User: Which surface of the target does this nanobody cover? The target is the small subunit of nitrite reductase (NAD(P)H) from Dietzia.

Target: MGRRAPRRDRRLPGRRLIPGRGVAALLPDGRQVAVYKIDDDEVRALCNIDPVARAAVMSRGLVGDRAGEPAVISPIGKQAYALADGRGLDDPSHGLSVFPARVAADGTVFVATQPAVRHARVIAA

Starting nanobody: QVQLQESGGGLVQAGGSLTLSCAVSGLTSRNYYMGWFRQAPGKEREFVAAISWFFGSTYYTDSVKGRFTISRDNAKNTVFLQMNSLKPEDTAVYYCAAGSSSRPGRVSTPERYDYWGQGTQVTVSS

The predicted pose of the binder on its target:
Amino acid sequence: MGRRAPRRDRRLPGRRLIPGRGVAALLPDGRQVAVYKIDDDEVRALCNIDPVARAAVMSRGLVGDRAGEPAVISPIGKQAYALADGRGLDDPSHGLSVFPARVAADGTVFVATQPAVRHARVIAA
Amino acid sequence: QVQLQESGGGLVQAGGSLTLSCAVSGLTSRNYYMGWFRQAPGKEREFVAAISWFFGSTYYTDSVKGRFTISRDNAKNTVFLQMNSLKPEDTAVYYCAAGSSSRPGRVSTPERYDYWGQGTQVTVSS
């Protein structure tokens, strides 16, 4: 019985992304990621589950900053997470795993299926 | 006022290496791109490399991928371009540029950049 290697990336059409807004995407292993457009060349992908609220809501979060650091703010618990490494800026005991992501020349967005920065996985309640 | 100052240019033999530096002053935002462009005599200015200042994401034109590396030192507000395996075709004036991440357009587009240095000459001899 042959086993197929998991996909190395998840593809999204770039036209689904609005600057400052996130969309949710499902990875092959069942993890949900929130993908945020920063600008025409830069996207960020972080875990979609807010570990404080235990809900898959981060794609609806607000992209902004906390003390000059780019962050996403949960729409429910108001917790802020750093876009660079996912650490909780209000409560460092929580974080969002960060997935490598890029924008191709034709605008297609690629998101890796494995995180580059890991935080504890939380299952939505 | 924003100022960009390039240094590190010079004459080098083909196959050699140079490191360009760009000292940045006067930028108050941390959400911007730094780019390197080059212009040979009689040619249009062309994109070489860019780096997202806060996130560290890097971008290169195809002809320099694998040979050039852009990097930054946030403590010194300095951007570097390490150029290895230089070719005569790399001969040009190299310009450092800065532009806000809020500007529309791709990082390879010169119009995206609000501030430019005076340039530093790189000459690669055969």

Expert: It covers an acidic stretch, target D39 through E42, and a neighboring nonpolar patch of I38, P70, L83 and A84. Every structure and outcome here is computed, not measured. Numbering is sequential along each chain, not an antibody scheme, and all mutations are in the binder.

User: Is Y to W at position 33 harmful or helpful?

Expert: Helpful, the predictions suggest. This CDR1 residue keeps its hydrogen bond and packing with target D39, and now also lies against D41 and E42, probably because the larger ring covers more surface. Binder S52 takes over a hydrogen bond to target E42 from binder Y59, while binder Y59 and R106 gain bonds to the target backbone. This becomes the running best.

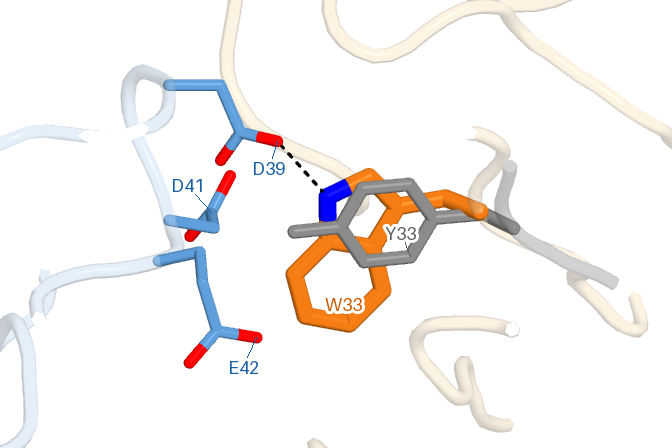
Y to W at position 33 beside target D39, D41 and E42, with the old side chain gray, the new one orange and target residues blue. These views use one predicted model apiece and draw its polar contacts as dashes; the discussion ignores those that don't recur across predictions.

User: Any binding penalty from S to L at position 57, Y to V at 59 and G to K at 105?

Expert: Yes, a large predicted penalty, with no reliable placement of the binder. Binder S57 and Y59 lose the hydroxyls that bond to target E42 and the backbone of D41 and V103. Lysine might also disturb the backbone bond from binder G105 to target D40.

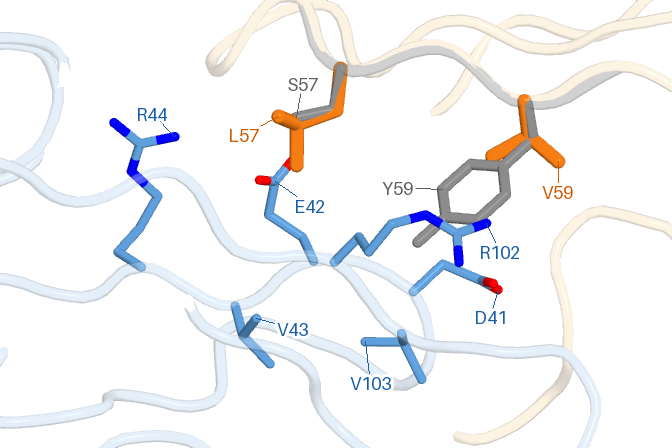
Y to V at position 59 and S to L at 57, near target D41, E42 and V103.

User: I'm curious whether S to H at position 101 leaves the target bound more firmly than the running best does.

Expert: No, about as firmly, by prediction. In CDR3, histidine keeps serine's hydrogen bond to target D39 and rests against I38 and E42, but binder S52 loses its bond to target E42. These changes may cancel out, and the running best keeps serine.

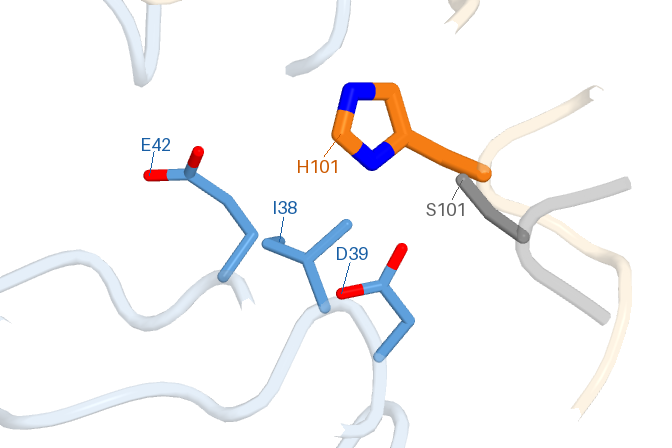
S to H at position 101, with target I38, D39 and E42.

User: Is the candidate with S to T at position 101 and R to S at 112 an upgrade or a downgrade?

Expert: A steep predicted downgrade, leaving the binding mode uncertain. Both original residues engage target D39, binder S101 by a hydrogen bond and R112 by a salt bridge. Losing that charge pair is a plausible cause, though threonine's branching could contribute.

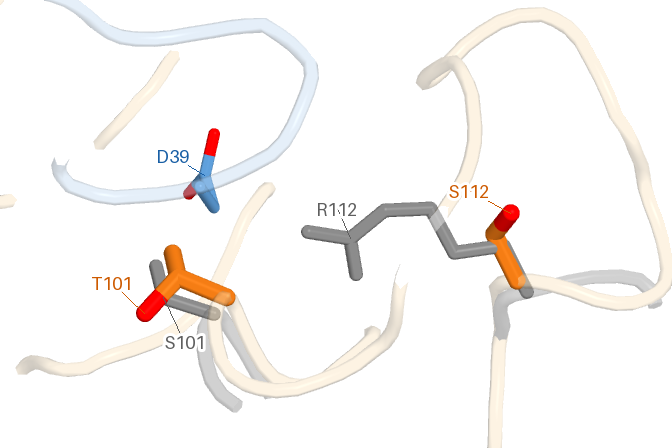
S to T at position 101 and R to S at 112, with target D39.

User: Are W to Y at position 33, S to D at 57 and Y to I at 59 harmful or helpful together?

Expert: Very harmful, apparently, and no convincing complex is predicted. The candidate gives up the broader packing of binder W33 and the hydrogen bonds of Y59. It also puts a negative charge where serine bonds to target E42, which likely causes repulsion.

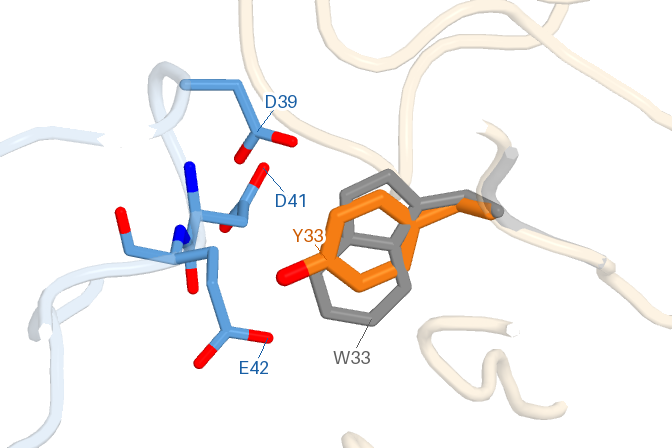
W to Y at position 33, with target D39, D41 and E42.

User: Any penalty from S to A at position 52, Y to H at 59 and R to L at 106?

Expert: Yes, a heavy one in the prediction, and the binder sits differently. Binder R106's salt bridge to target D41 disappears, as do its bonds to the target backbone and binder S52's bond to target E42. Binder H59 instead bonds to target D65, and binder L106 meets target G68 and E69, evidently without compensating.

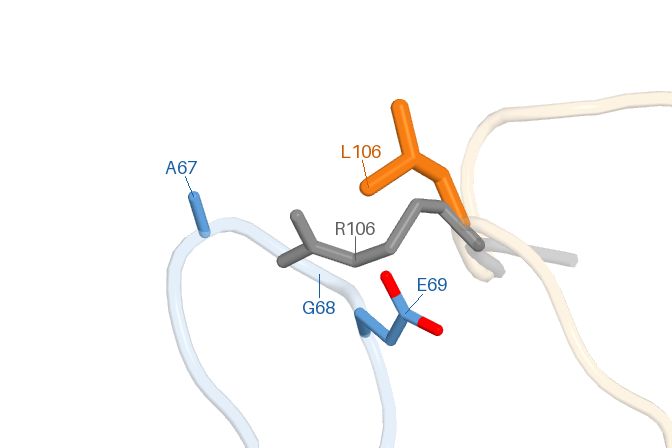
R to L at position 106, with target A67, G68 and E69.

User: Do Y to N at position 59 and R to Y at 106 leave the target more firmly bound?

Expert: No, far less firmly, as modelled, with no dependable pose. Asparagine is probably too short to reach the backbone of target D41 and V103 as binder Y59 does, and tyrosine cannot replace arginine's salt bridge to target D41.

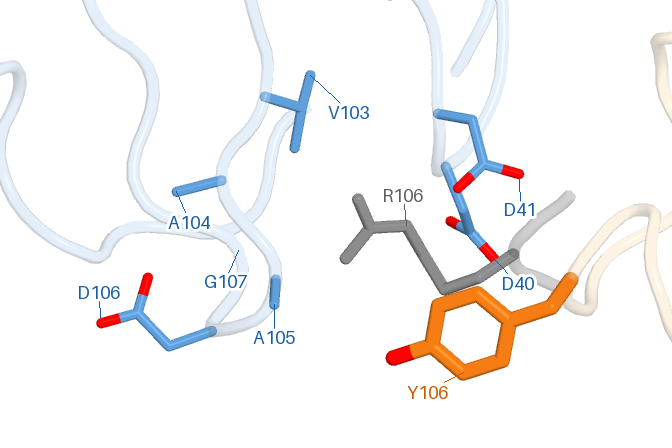
R to Y at position 106, near target D40, D41 and V103 through G107.

User: Is N to R at position 31 with F to L at 54 an upgrade or a downgrade?

Expert: A predicted upgrade. Binder N31 only grazes target I38, whereas arginine forms a salt bridge with target D65 and leans on P70. In CDR2, leucine retains phenylalanine's contact with target P70 but drops E69. The new charge pair may explain the gain, though neither mutation appears alone. Both enter the running best.

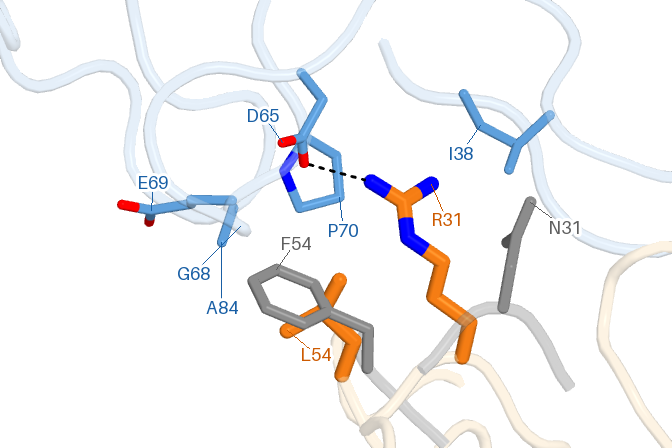
N to R at position 31 and F to L at 54, near target D65, E69 and P70.

User: Is S to E at position 101 harmful or helpful?

Expert: Severely harmful, by prediction, and the binder's placement becomes unclear. Serine now just brushes target D39, so glutamate would presumably bring two negative charges together.

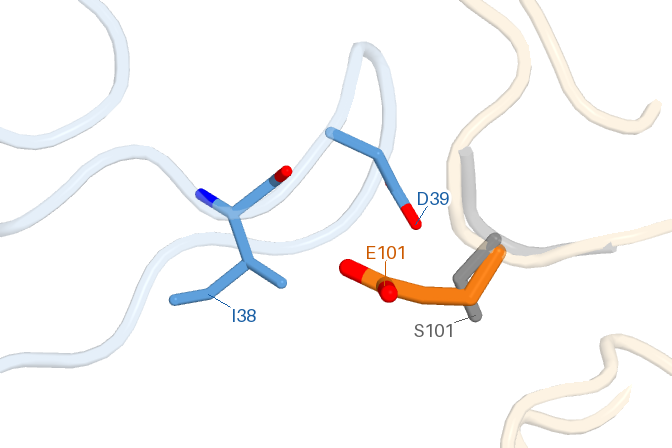
S to E at position 101, with target I38 and D39.

User: Any binding penalty from R to L at position 31?

Expert: Yes, a large one is expected, with no trustworthy pose. Leucine might still touch target P70 but cannot pair with D65. This single mutation suggests that the running best depends on that salt bridge.

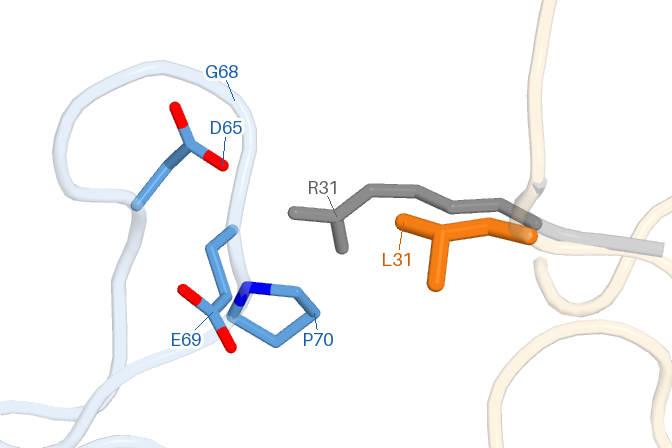
R to L at position 31, near target D65 and P70.

User: I'd appreciate your insight on whether R to S at position 31, W to Y at 33 and L to F at 54 tighten binding.

Expert: No, predicted binding is much weaker, and no clear arrangement emerges. Serine forfeits the bridge to target D65, while tyrosine probably covers D41 and E42 less well. Phenylalanine returns beside target P70, but its effect cannot be separated.

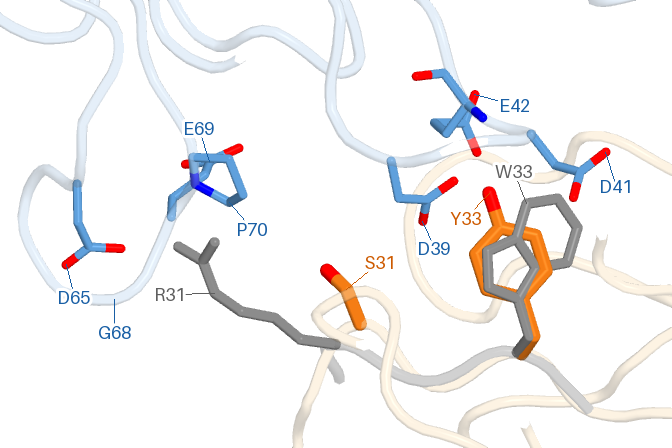
R to S at position 31 and W to Y at 33, near target D39, E42 and D65.

User: Upgrade or downgrade for W to E at position 33 with F to Y at 55?

Expert: A major computed downgrade, in a different pose. Binder E33 loses tryptophan's contacts with target D39, D41 and E42, plausibly through repulsion, and hardly reaches P70. Binder Y55 leaves the patch around target L83 and A84 for V63.

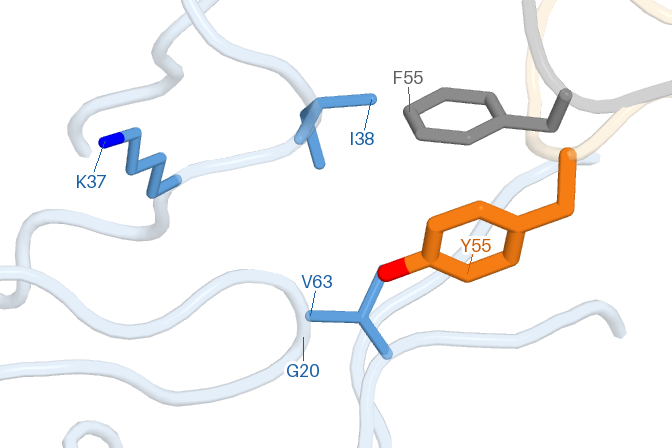
F to Y at position 55, near target K37, I38 and V63.

User: Is combining F to S at position 55, S to R at 57 and G to A at 105 harmful or helpful?

Expert: Very harmful, it seems, with no credible complex predicted. Serine removes the ring lying against target E42, R44, P70, L83 and A84. Arginine may be too bulky beside target E42 despite its favorable charge, and alanine may strain the loop bonding to target D40.

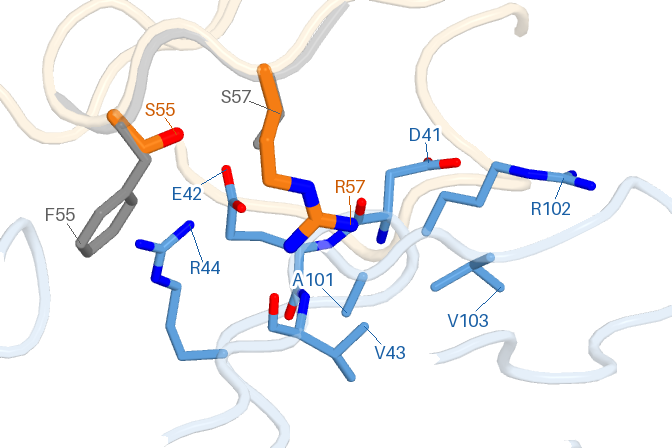
F to S at position 55 and S to R at 57, near target E42, R44 and R102.

User: Any penalty from F to Y at position 55, S to H at 101 and P to G at 104?

Expert: None; it's a predicted bonus. Binder Y55 keeps most of phenylalanine's contacts, trading target P70 for I38. Binder H101 replaces a faint contact with a hydrogen bond to target D39 and packing against I38 and E42. Binder G104, like proline, only skims target D40, so contacts do not explain its role. Histidine alone is neutral in the earlier candidate, and the credit belongs to the combination. All three join the running best.

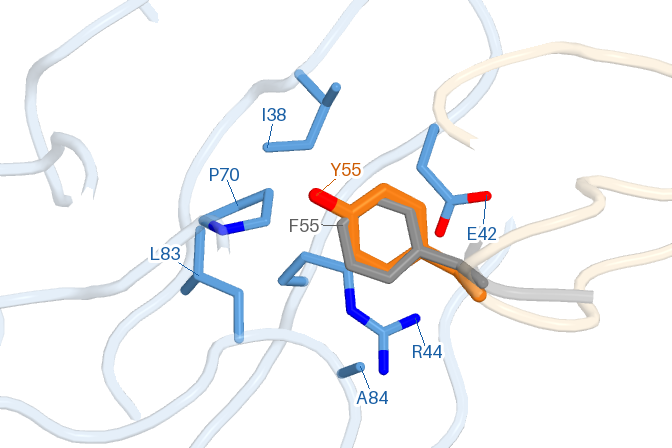
F to Y at position 55, near target I38, E42, R44, L83 and A84.

User: I wonder whether R to S at position 31 and H to T at 101 hold the target more firmly.

Expert: No, much less firmly, in a prediction where the binder shifts. Serine has no stable contact to replace arginine's with target D65, G68 and P70. Threonine scarcely meets target D39 and lacks histidine's packing, and binder R106 slips off target D40.

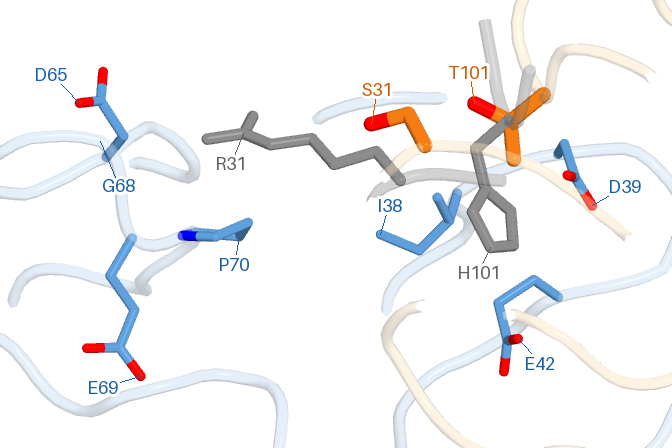
R to S at position 31 and H to T at 101, near target I38, D39, E42 and D65.

User: Which design comes out best overall?

Expert: The one carrying R31, W33, L54, Y55, H101 and G104. It is predicted to bind far better than the starting nanobody, with a confidently modelled interface.

Its sequence: QVQLQESGGGLVQAGGSLTLSCAVSGLTSRRYWMGWFRQAPGKEREFVAAISWLYGSTYYTDSVKGRFTISRDNAKNTVFLQMNSLKPEDTAVYYCAAGSHSRGGRVSTPERYDYWGQGTQVTVSS

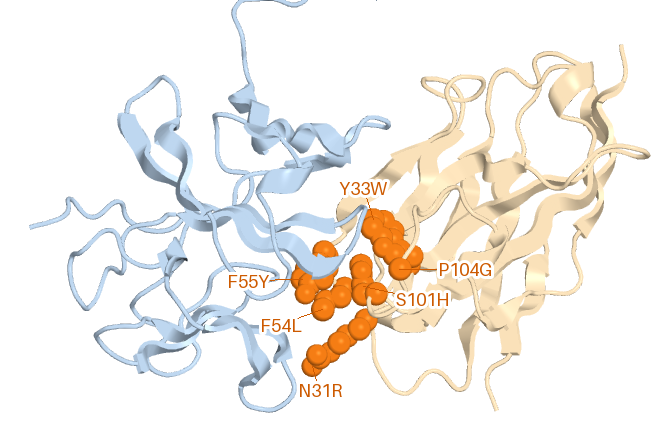
The whole complex, with the target pale blue, the binder pale orange and side chains that differ from the start as orange spheres.

User: What does this target want from a binder?

Expert: The predictions favor positive charges matched to its aspartates: binder R31, R106 and R112 pair with target D65, D41 and D39, respectively. Only R31 has support from a single mutation.

Along the acidic stretch, they favor rings that both pack and donate hydrogen bonds, as binder W33, Y59 and H101 do, alongside small S57 and G105. Binder L54 and an aromatic ring at 55 cover the nonpolar patch.

They disfavor acidic side chains facing target D39 through E42, most clearly at binder position 101 and possibly at 33 and 57. Candidates that remove these arginines or binder Y59 also consistently fare poorly, although most carry other mutations too.